Target, the TRAM domain of the ribosomal protein uS12 methylthiotransferase RimO from Carboxydothermus hydrogenoformans: KALVGKKIPVIVEKKIRGENLYLGRTYMDAPEIDGIIEIKAEKRLKKGQIINVLITDYDIYDLKGEFIN

Starting antibody Fv, heavy chain (HC) and light chain (LC): VH: QVQLPESGPRLVKPSETLSLTCSVSGESISEFLYRWTWIRQHPGKGLEWIGNIYYGGNTKYSPSLKTRLTISIDTSKNQFYLRLNSATAADTAVYYCARLLIGYSARLRRWPILDVWGQGTTVTVSS VL: DIVMTQSPLSLPVTPGEPASISCRSSQSVLDSYGKNFLDWYLQKPGQSPQLLIYLASYRFSGVPDRFSGSGSGTYFTLKISRVEAEDVGVYYCMQSRQLPYTFGQGTKVEIK

Predicted structure:
Amino acid sequence: KALVGKKIPVIVEKKIRGENLYLGRTYMDAPEIDGIIEIKAEKRLKKGQIINVLITDYDIYDLKGEFIN
Amino acid sequence: QVQLPESGPRLVKPSETLSLTCSVSGESISEFLYRWTWIRQHPGKGLEWIGNIYYGGNTKYSPSLKTRLTISIDTSKNQFYLRLNSATAADTAVYYCARLLIGYSARLRRWPILDVWGQGTTVTVSS
Amino acid sequence: DIVMTQSPLSLPVTPGEPASISCRSSQSVLDSYGKNFLDWYLQKPGQSPQLLIYLASYRFSGVPDRFSGSGSGTYFTLKISRVEAEDVGVYYCMQSRQLPYTFGQGTKVEIK
């Protein structure tokens, strides 16, 4: 909630088949969130890569964001 | 293959702390899409979700138990734990640990399932 | 809390015949992506629960196709097209739409 509009570091864990969407985990502490971040990215990302994600939305379990350079 | 044996004292006195261990075998407890869950089954009643923990330390607790409940994890031992303070006879139950798998797909997004369960251990709270 | 109510609570069956169990939730378990957060578990005598159906209608790995689930929102049905002796036990529905996760009270299926 408080994180919407903020840029946070995220570790890429998995690509979701069929879309430009990835799953990652917080590199930093995010205690209200279950630790999963949906990442929309136009570029291919690699598992283990640390990226900056602009947080754009949230739901009961997850943050949602977009990859930024 | 993945097994979740529960262990701990089978008899607990009223007002004492109920403590259980779940030993995860066949895989690492440090998995991004897993949450490690405690569920109990009361005599003659159904199942009650107690809470779960993510290997990074985040916990979710049943509101009815939250004030007495601690779930913790030790990734080096591949174990997670249940502590329930101030036990009463109402805490007598079969206690299960279970793996919560978080499924994901582009169409359906996220969904949780309890796909692996331990065999259960009976805990009796009695004088 | 979302209350889950199963019917019937006891279901005597003859092997080879169909069986049906219903589950109602006090609030909708449907989300905006069309998922119904309703799972079915079977607890065979002397065993721990095992997952049968998730998201109302998806069979879990290894579950025979005689098991099927249906429903949406607040009313759900588990059907066994031809009951086998190994299907005896207590069936539970569970919602995972919101915390705390909650189970129905169970339906005991037994051979009559």

The site spanned strands bearing Leu23, Arg25, Ile36, Glu38 and Lys64, and loops bearing Ile16, Glu19, the stretch from Pro31 to Gly35, and the run Asp59, Ile60, Tyr61, Asp62. It thus mixed hydrophobic side chains with many acidic ones.

All structures and binding outcomes here were predictions, untested by experiment. Antibody residues are marked HC or LC and numbered sequentially along each chain. Each variant was built on and compared with the template, the best design up to that point. The first template was the starting Fv, which could not be placed on the target with confidence.

## Variant 1: HC 54

HC tyrosine 54, in CDR-H2, was changed to asparagine. With the template's placement uncertain, the tyrosine had no assignable partner. The substitution seemed to leave predicted affinity about where it was. The asparagine hydrogen-bonded to target Asp34, as suits a small amide, but this was apparently too little to matter, and the template stayed.

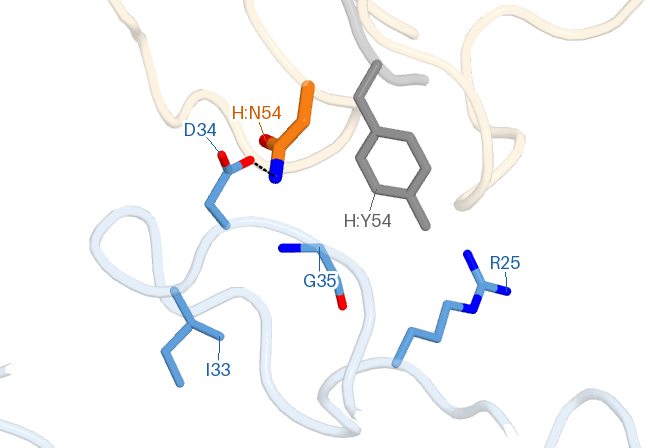
HC tyrosine 54 to asparagine near target Arg25, Ile33, Asp34 and Gly35, with the old side chain gray, the new one orange and target residues blue. In every panel, a dashed line is a polar contact in that particular model; the text follows the consensus of the predictions, so the two can differ.

## Variant 2: HC 58

HC asparagine 58 to lysine altered another CDR-H2 residue with no known contacts. Swapped into the template, it made no real difference to modelled binding. The complex remained poorly defined, giving no sign that the added charge had found an acidic partner, and the lysine was not kept.

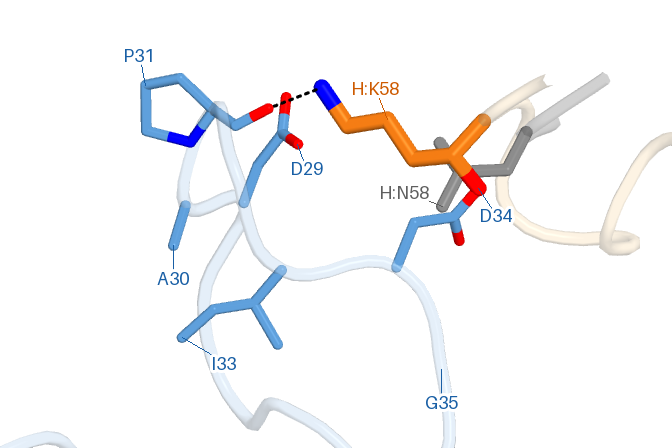
HC asparagine 58 to lysine, with target Asp29, Pro31, Asp34 and their neighbors.

## Variant 3: HC 102, 104 and 110

This variant combined HC isoleucine 102 to arginine, tyrosine 104 to phenylalanine and arginine 110 to tryptophan, all in CDR-H3 and all without established partners. The interface was predicted to bind worse. No reliable arrangement emerged to explain why or to implicate any one substitution, and all were dropped.

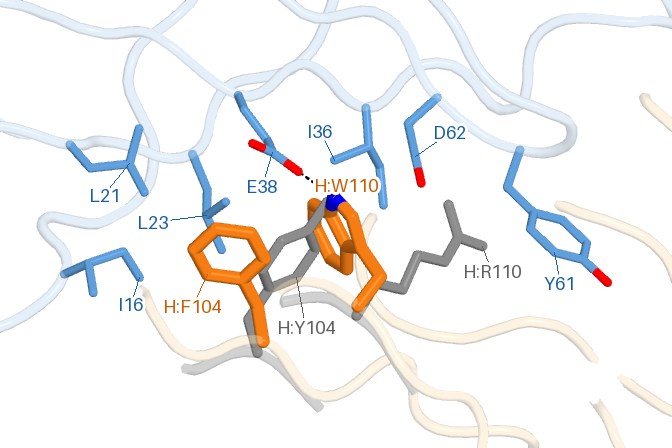
HC arginine 110 to tryptophan and tyrosine 104 to phenylalanine, with target residues including Leu23, Ile36, Tyr61 and Asp62.

## Variant 4: HC 60, 104 and 106

HC lysine 60 to aspartate, in CDR-H2, came with HC tyrosine 104 to aspartate and alanine 106 to serine, in CDR-H3. The original contacts were again unknown. Following these substitutions, the complex showed impaired binding in the model, and they were discarded. Added negative charge may have suited the acidic site poorly, though no dependable structure supported that guess.

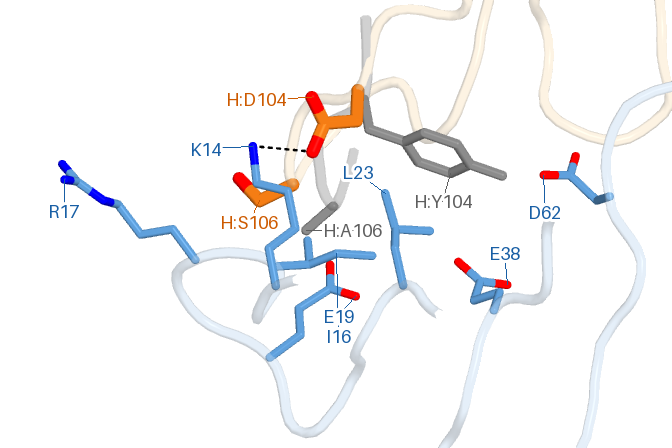
HC tyrosine 104 to aspartate and alanine 106 to serine, with target residues including Ile16, Glu19, Glu38 and Asp62.

## Variant 5: HC 32, LC 33 and LC 101

HC phenylalanine 32 to alanine (CDR-H1), LC tyrosine 33 to leucine (CDR-L1) and LC tyrosine 101 to proline (CDR-L3) each replaced an aromatic residue whose partners were undetermined. Predicted binding was worse than that of the template, which remained in place. Losing the rings may have cost packing surface, but the docking was too uncertain to tell.

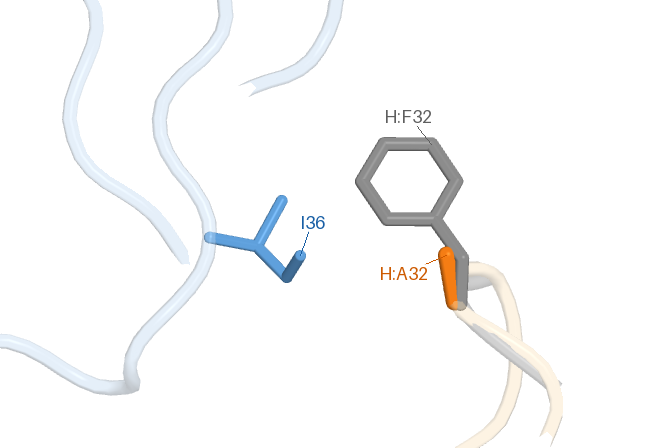
HC phenylalanine 32 to alanine near target Ile36, with the old binder laid onto the new pose.

## Variant 6: LC 101

LC tyrosine 101, still without an assignable contact, was changed to histidine. This appeared to leave predicted affinity far higher, and the variant became the template.

The Fv now took up a defined position, with LC His101 both packing against target Tyr61 and hydrogen-bonding to it. Histidine offers a flat ring smaller than tyrosine's, with nitrogens that can donate or accept hydrogen bonds. That combination plausibly made room for the target's ring while helping to hold it.

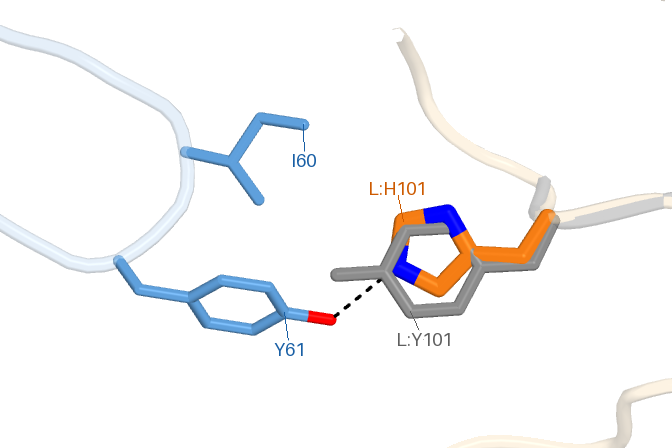
LC tyrosine 101 to histidine beside target Ile60 and Tyr61, with the old binder laid onto the new pose.

## Variant 7: HC 33

HC leucine 33, in CDR-H1, rested against target Ile36 and was changed to phenylalanine. In the template's setting, the substitution impaired computed binding and was not kept.

The ring only grazed Ile36. HC Tyr104 moved onto Ile36 and off target Lys14, while HC Ala106 lost target Glu19. Leucine's branched shape probably fitted this spot better, with the larger ring disturbing CDR-H3.

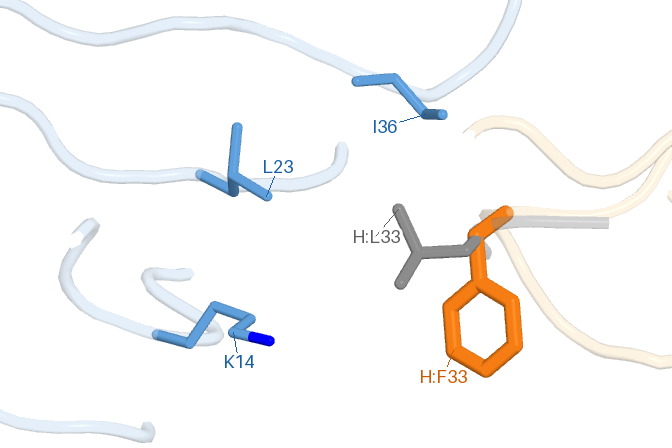
HC leucine 33 to phenylalanine, with target Lys14, Leu23 and Ile36.

## Variant 8: HC 112

HC proline 112, in CDR-H3, lay against target Tyr61 and was changed to phenylalanine. For this variant the interface was predicted to bind better, making it the new template.

The phenylalanine covered target Ile60 as well as Tyr61. HC Tyr104 gained packing on target Ile36 and a hydrogen bond to Asp62, and HC Arg110 formed a salt bridge with target Asp59. In exchange, packing was lost between HC Lys60 and target Ile60, HC Tyr104 and target Lys14, and HC Arg110 and target Glu38. The gain likely came from fuller hydrophobic coverage, perhaps helped by the loop resettling once the rigid proline was gone.

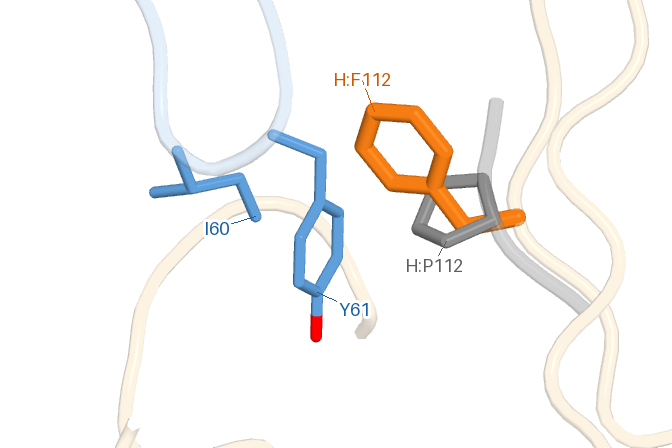
HC proline 112 to phenylalanine, with target Ile60 and Tyr61.

## Variant 9: LC 99

LC leucine 99, in CDR-L3, also touched target Ile60 and was changed to phenylalanine. After this substitution, the modelled complex showed greatly impaired binding, so the leucine stayed.

The ring lay against Tyr61 instead of Ile60, and HC Lys60 lost its hydrogen bond to the backbone of target Ile60. New contacts between HC Arg35 and target Asp34 did not compensate. A ring had suited one side of this target loop, but here it seemed too bulky for the space.

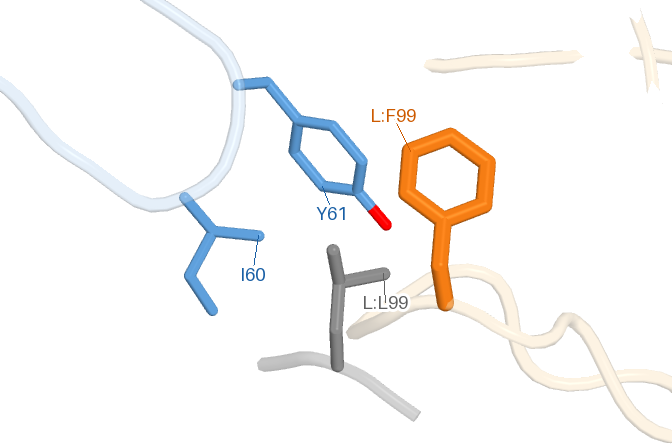
LC leucine 99 to phenylalanine, with target Ile60 and Tyr61.

## Variant 10: HC 54, 58 and 104

The substitutions were HC tyrosine 54 to arginine, asparagine 58 to tyrosine and tyrosine 104 to methionine. HC Tyr54 had packed against target Asp34 and Gly35, and HC Asn58 had brushed Pro31, Glu32 and Asp34. HC Tyr104 had covered target Leu23 and Ile36 while hydrogen-bonding to Asp62.

Binding was computed to be far worse than the template's, and the variant was set aside. The Fv no longer had a well-defined position. Methionine could not reproduce tyrosine's ring and hydroxyl, which may have contributed, but the CDR-H2 changes could equally have been responsible.

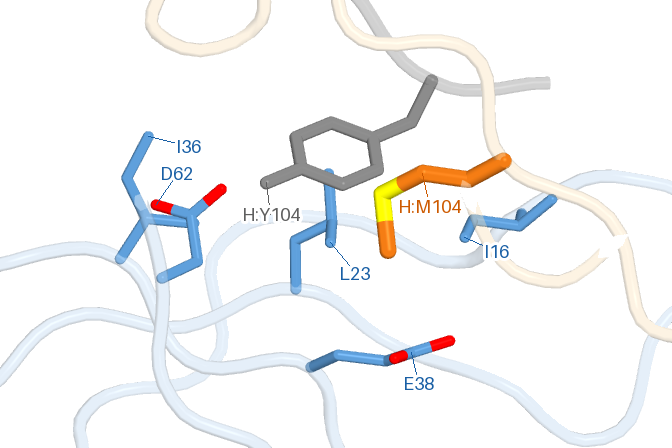
HC tyrosine 104 to methionine, with target Ile16, Leu23, Ile36, Glu38 and Asp62.

## Variant 11: HC 54, HC 101 and LC 33

HC tyrosine 54 to asparagine returned, with HC leucine 101 to serine and LC tyrosine 33 to arginine. HC Tyr54 had lain on target Asp34 and Gly35, HC Leu101 in CDR-H3 had no lasting target contact, and LC Tyr33 had packed against and hydrogen-bonded to target Lys64. Together the substitutions seemed to raise predicted affinity, and all three entered the template.

HC Asn54 hydrogen-bonded to the backbone of Asp34. Its neighbor HC Tyr55 gained packing on target Arg25 and a hydrogen bond to the Gly35 backbone, and HC Asn52 settled against target Tyr61. LC Arg33 formed a salt bridge with target Glu38, although it sat near the like-charged Lys64, while HC Arg109 moved clear of that lysine. HC Ser101 made no steady contact.

A closer CDR-H2 fit and better charge pairing were both plausible causes. No substitution could be credited alone, and the asparagine had made little difference by itself in the starting Fv.

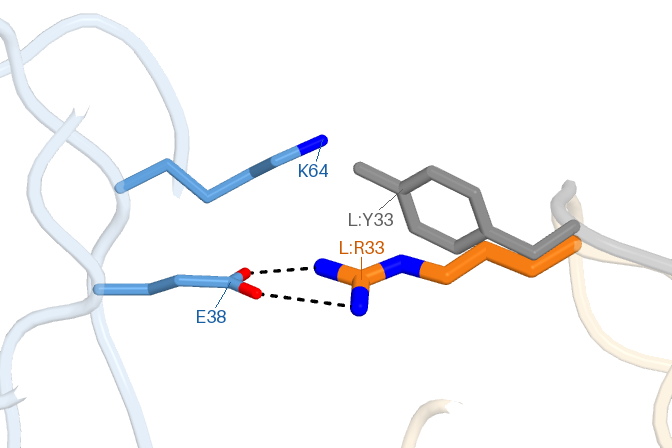
LC tyrosine 33 to arginine, with target Glu38 and Lys64.

## Variant 12: HC 54, 101 and 103

HC asparagine 54 to histidine was combined with HC serine 101 to glutamine and glycine 103 to tyrosine. Of the old residues, only the asparagine had held the target steadily, through the Asp34 backbone. Placed in the template, the set weakened predicted binding and was dropped.

The histidine only skimmed target Asp34 and Gly35, and neither new CDR-H3 side chain found a stable partner. HC Tyr55 lost target Arg25 and Gly35, and HC Ile102 lost target Tyr61. The extra bulk may have loosened both loops, though the individual effects could not be separated.

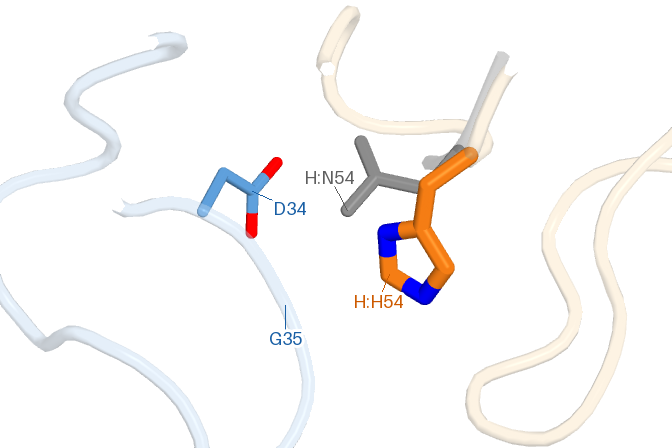
HC asparagine 54 to histidine, with target Asp34 and Gly35.

## Variant 13: HC 104

HC tyrosine 104, which now packed against target Ile16, Leu23 and Ile36 and hydrogen-bonded to Asp62, was changed to lysine. The resulting interface was expected to bind worse, so the tyrosine was retained.

The lysine formed salt bridges with target Glu38 and Asp62, but of its hydrophobic partners kept only Leu23. Meanwhile HC Arg110 lost its bridge to Asp62 and its packing on Asp59, and LC Arg33 lost its bridge to Glu38. The new charge apparently took over acids that were already paired, while giving up the ring's broad packing.

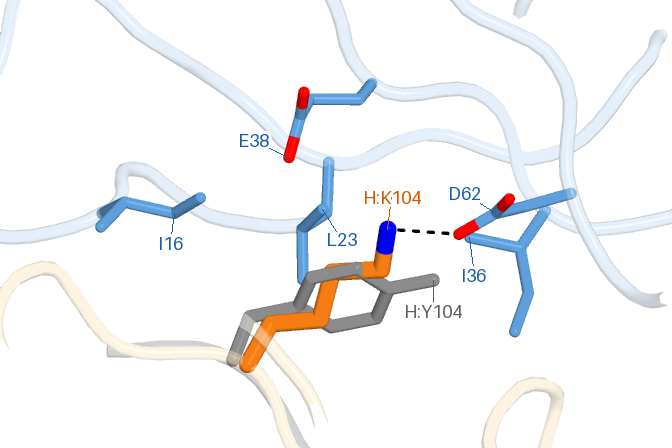
HC tyrosine 104 to lysine, with target Ile16, Leu23, Ile36, Glu38 and Asp62.

## Variant 14: HC 109

HC arginine 109, in CDR-H3, formed a salt bridge with target Glu19 and was changed to lysine. Following the substitution, the complex showed essentially unchanged binding in the prediction, and the template stood.

Lysine preserved the bridge, suggesting that either positive side chain could serve. Elsewhere, HC Asn58 gained a hydrogen bond to the backbone of target Glu32 and HC Tyr104 packed against target Glu38, while HC Tyr55 lost its bond to the target's Gly35 backbone.

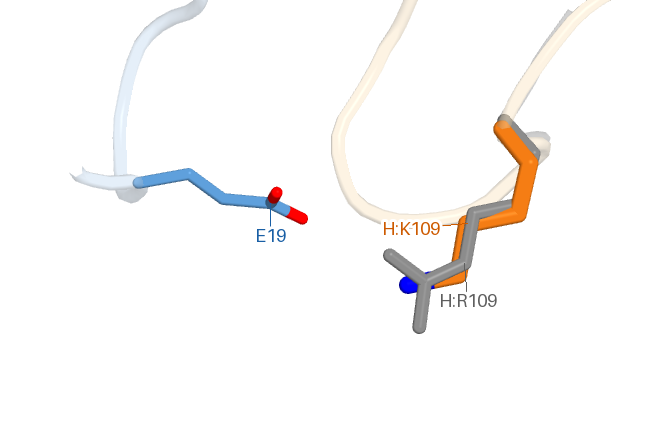
HC arginine 109 to lysine, with target Glu19.

## Variant 15: HC 55, HC 100 and LC 99

This variant joined HC tyrosine 55 to valine, HC leucine 100 to phenylalanine and LC leucine 99 to tyrosine. HC Tyr55 had packed on target Arg25 and Gly35 and bonded to the latter's backbone. HC Leu100, in CDR-H3, had touched target Tyr61, and LC Leu99 both Ile60 and Tyr61. Predicted binding fell far below that of the template, and the substitutions were rejected.

Neither new HC residue held a steady contact, and LC Tyr99 kept only Tyr61. HC Arg35 and Asn52 also lost Tyr61, although the backbone of LC Ser96 gained a hydrogen bond to it. Blame could not be apportioned, but the loss of Ile60 echoed variant 9 and again suggested that an aromatic residue fitted poorly at LC 99.

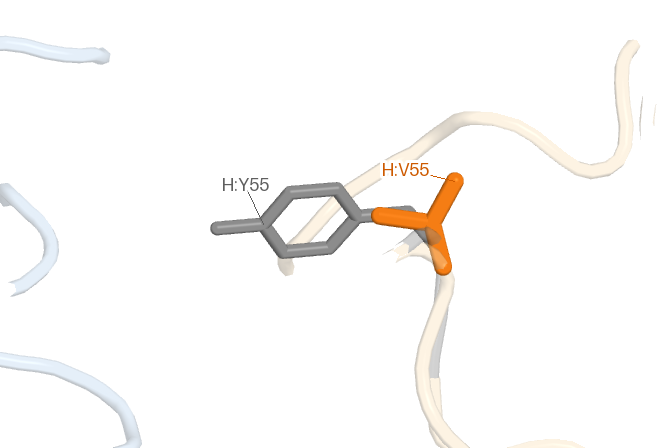
HC tyrosine 55 to valine, with the old binder laid onto the new pose and no target residue near enough to draw.

## The resulting design

Variant 11 was the best overall, with a confidently modelled interface and far better predicted binding than the starting Fv. It carried LC tyrosine 101 to histidine, HC proline 112 to phenylalanine, HC tyrosine 54 to asparagine, HC leucine 101 to serine and LC tyrosine 33 to arginine.

Its sequence: VH: QVQLPESGPRLVKPSETLSLTCSVSGESISEFLYRWTWIRQHPGKGLEWIGNINYGGNTKYSPSLKTRLTISIDTSKNQFYLRLNSATAADTAVYYCARLSIGYSARLRRWFILDVWGQGTTVTVSS VL: DIVMTQSPLSLPVTPGEPASISCRSSQSVLDSRGKNFLDWYLQKPGQSPQLLIYLASYRFSGVPDRFSGSGSGTYFTLKISRVEAEDVGVYYCMQSRQLPHTFGQGTKVEIK

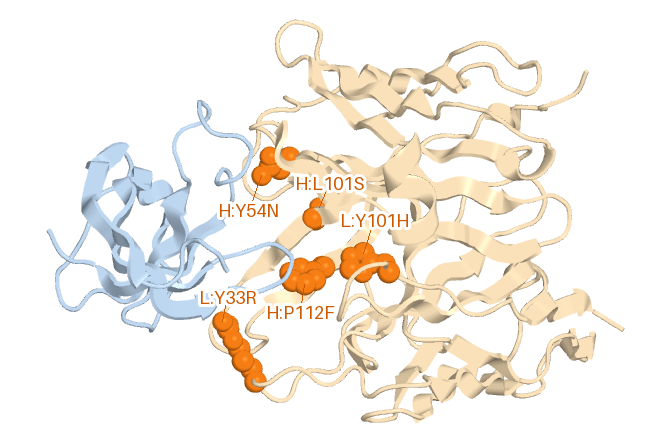
The whole final complex, with the target pale blue, the binder pale orange and side chains that differ from the start as orange spheres.

## What the target wanted

The predictions favored, above all, a close fit around target Ile60 and Tyr61. This meant a small hydrogen-bonding ring at LC 101, a larger hydrophobic ring at HC 112 and a leucine at LC 99. HC Arg35, Asn52, Lys60, Leu100 and Ile102 completed the enclosure of Tyr61.

On the neighboring hydrophobic patch, they favored tyrosine at HC 104, spanning target Ile16, Leu23 and Ile36 and hydrogen-bonding to Asp62, with leucine at HC 33 and HC Phe32 alongside. HC Asn54 and Tyr55 bonded to the target backbone at Asp34 and Gly35, though their value was seen only in combinations. Positive side chains met the surrounding target acids: HC Arg110 at Asp59 and Asp62, LC Arg97 at Asp59, LC Arg33 at Glu38, and arginine or lysine at HC 109 for Glu19.

The models argued against aromatic bulk at LC 99 or HC 33, and against trading the ring at HC 104 for a charge that competed for acids already paired.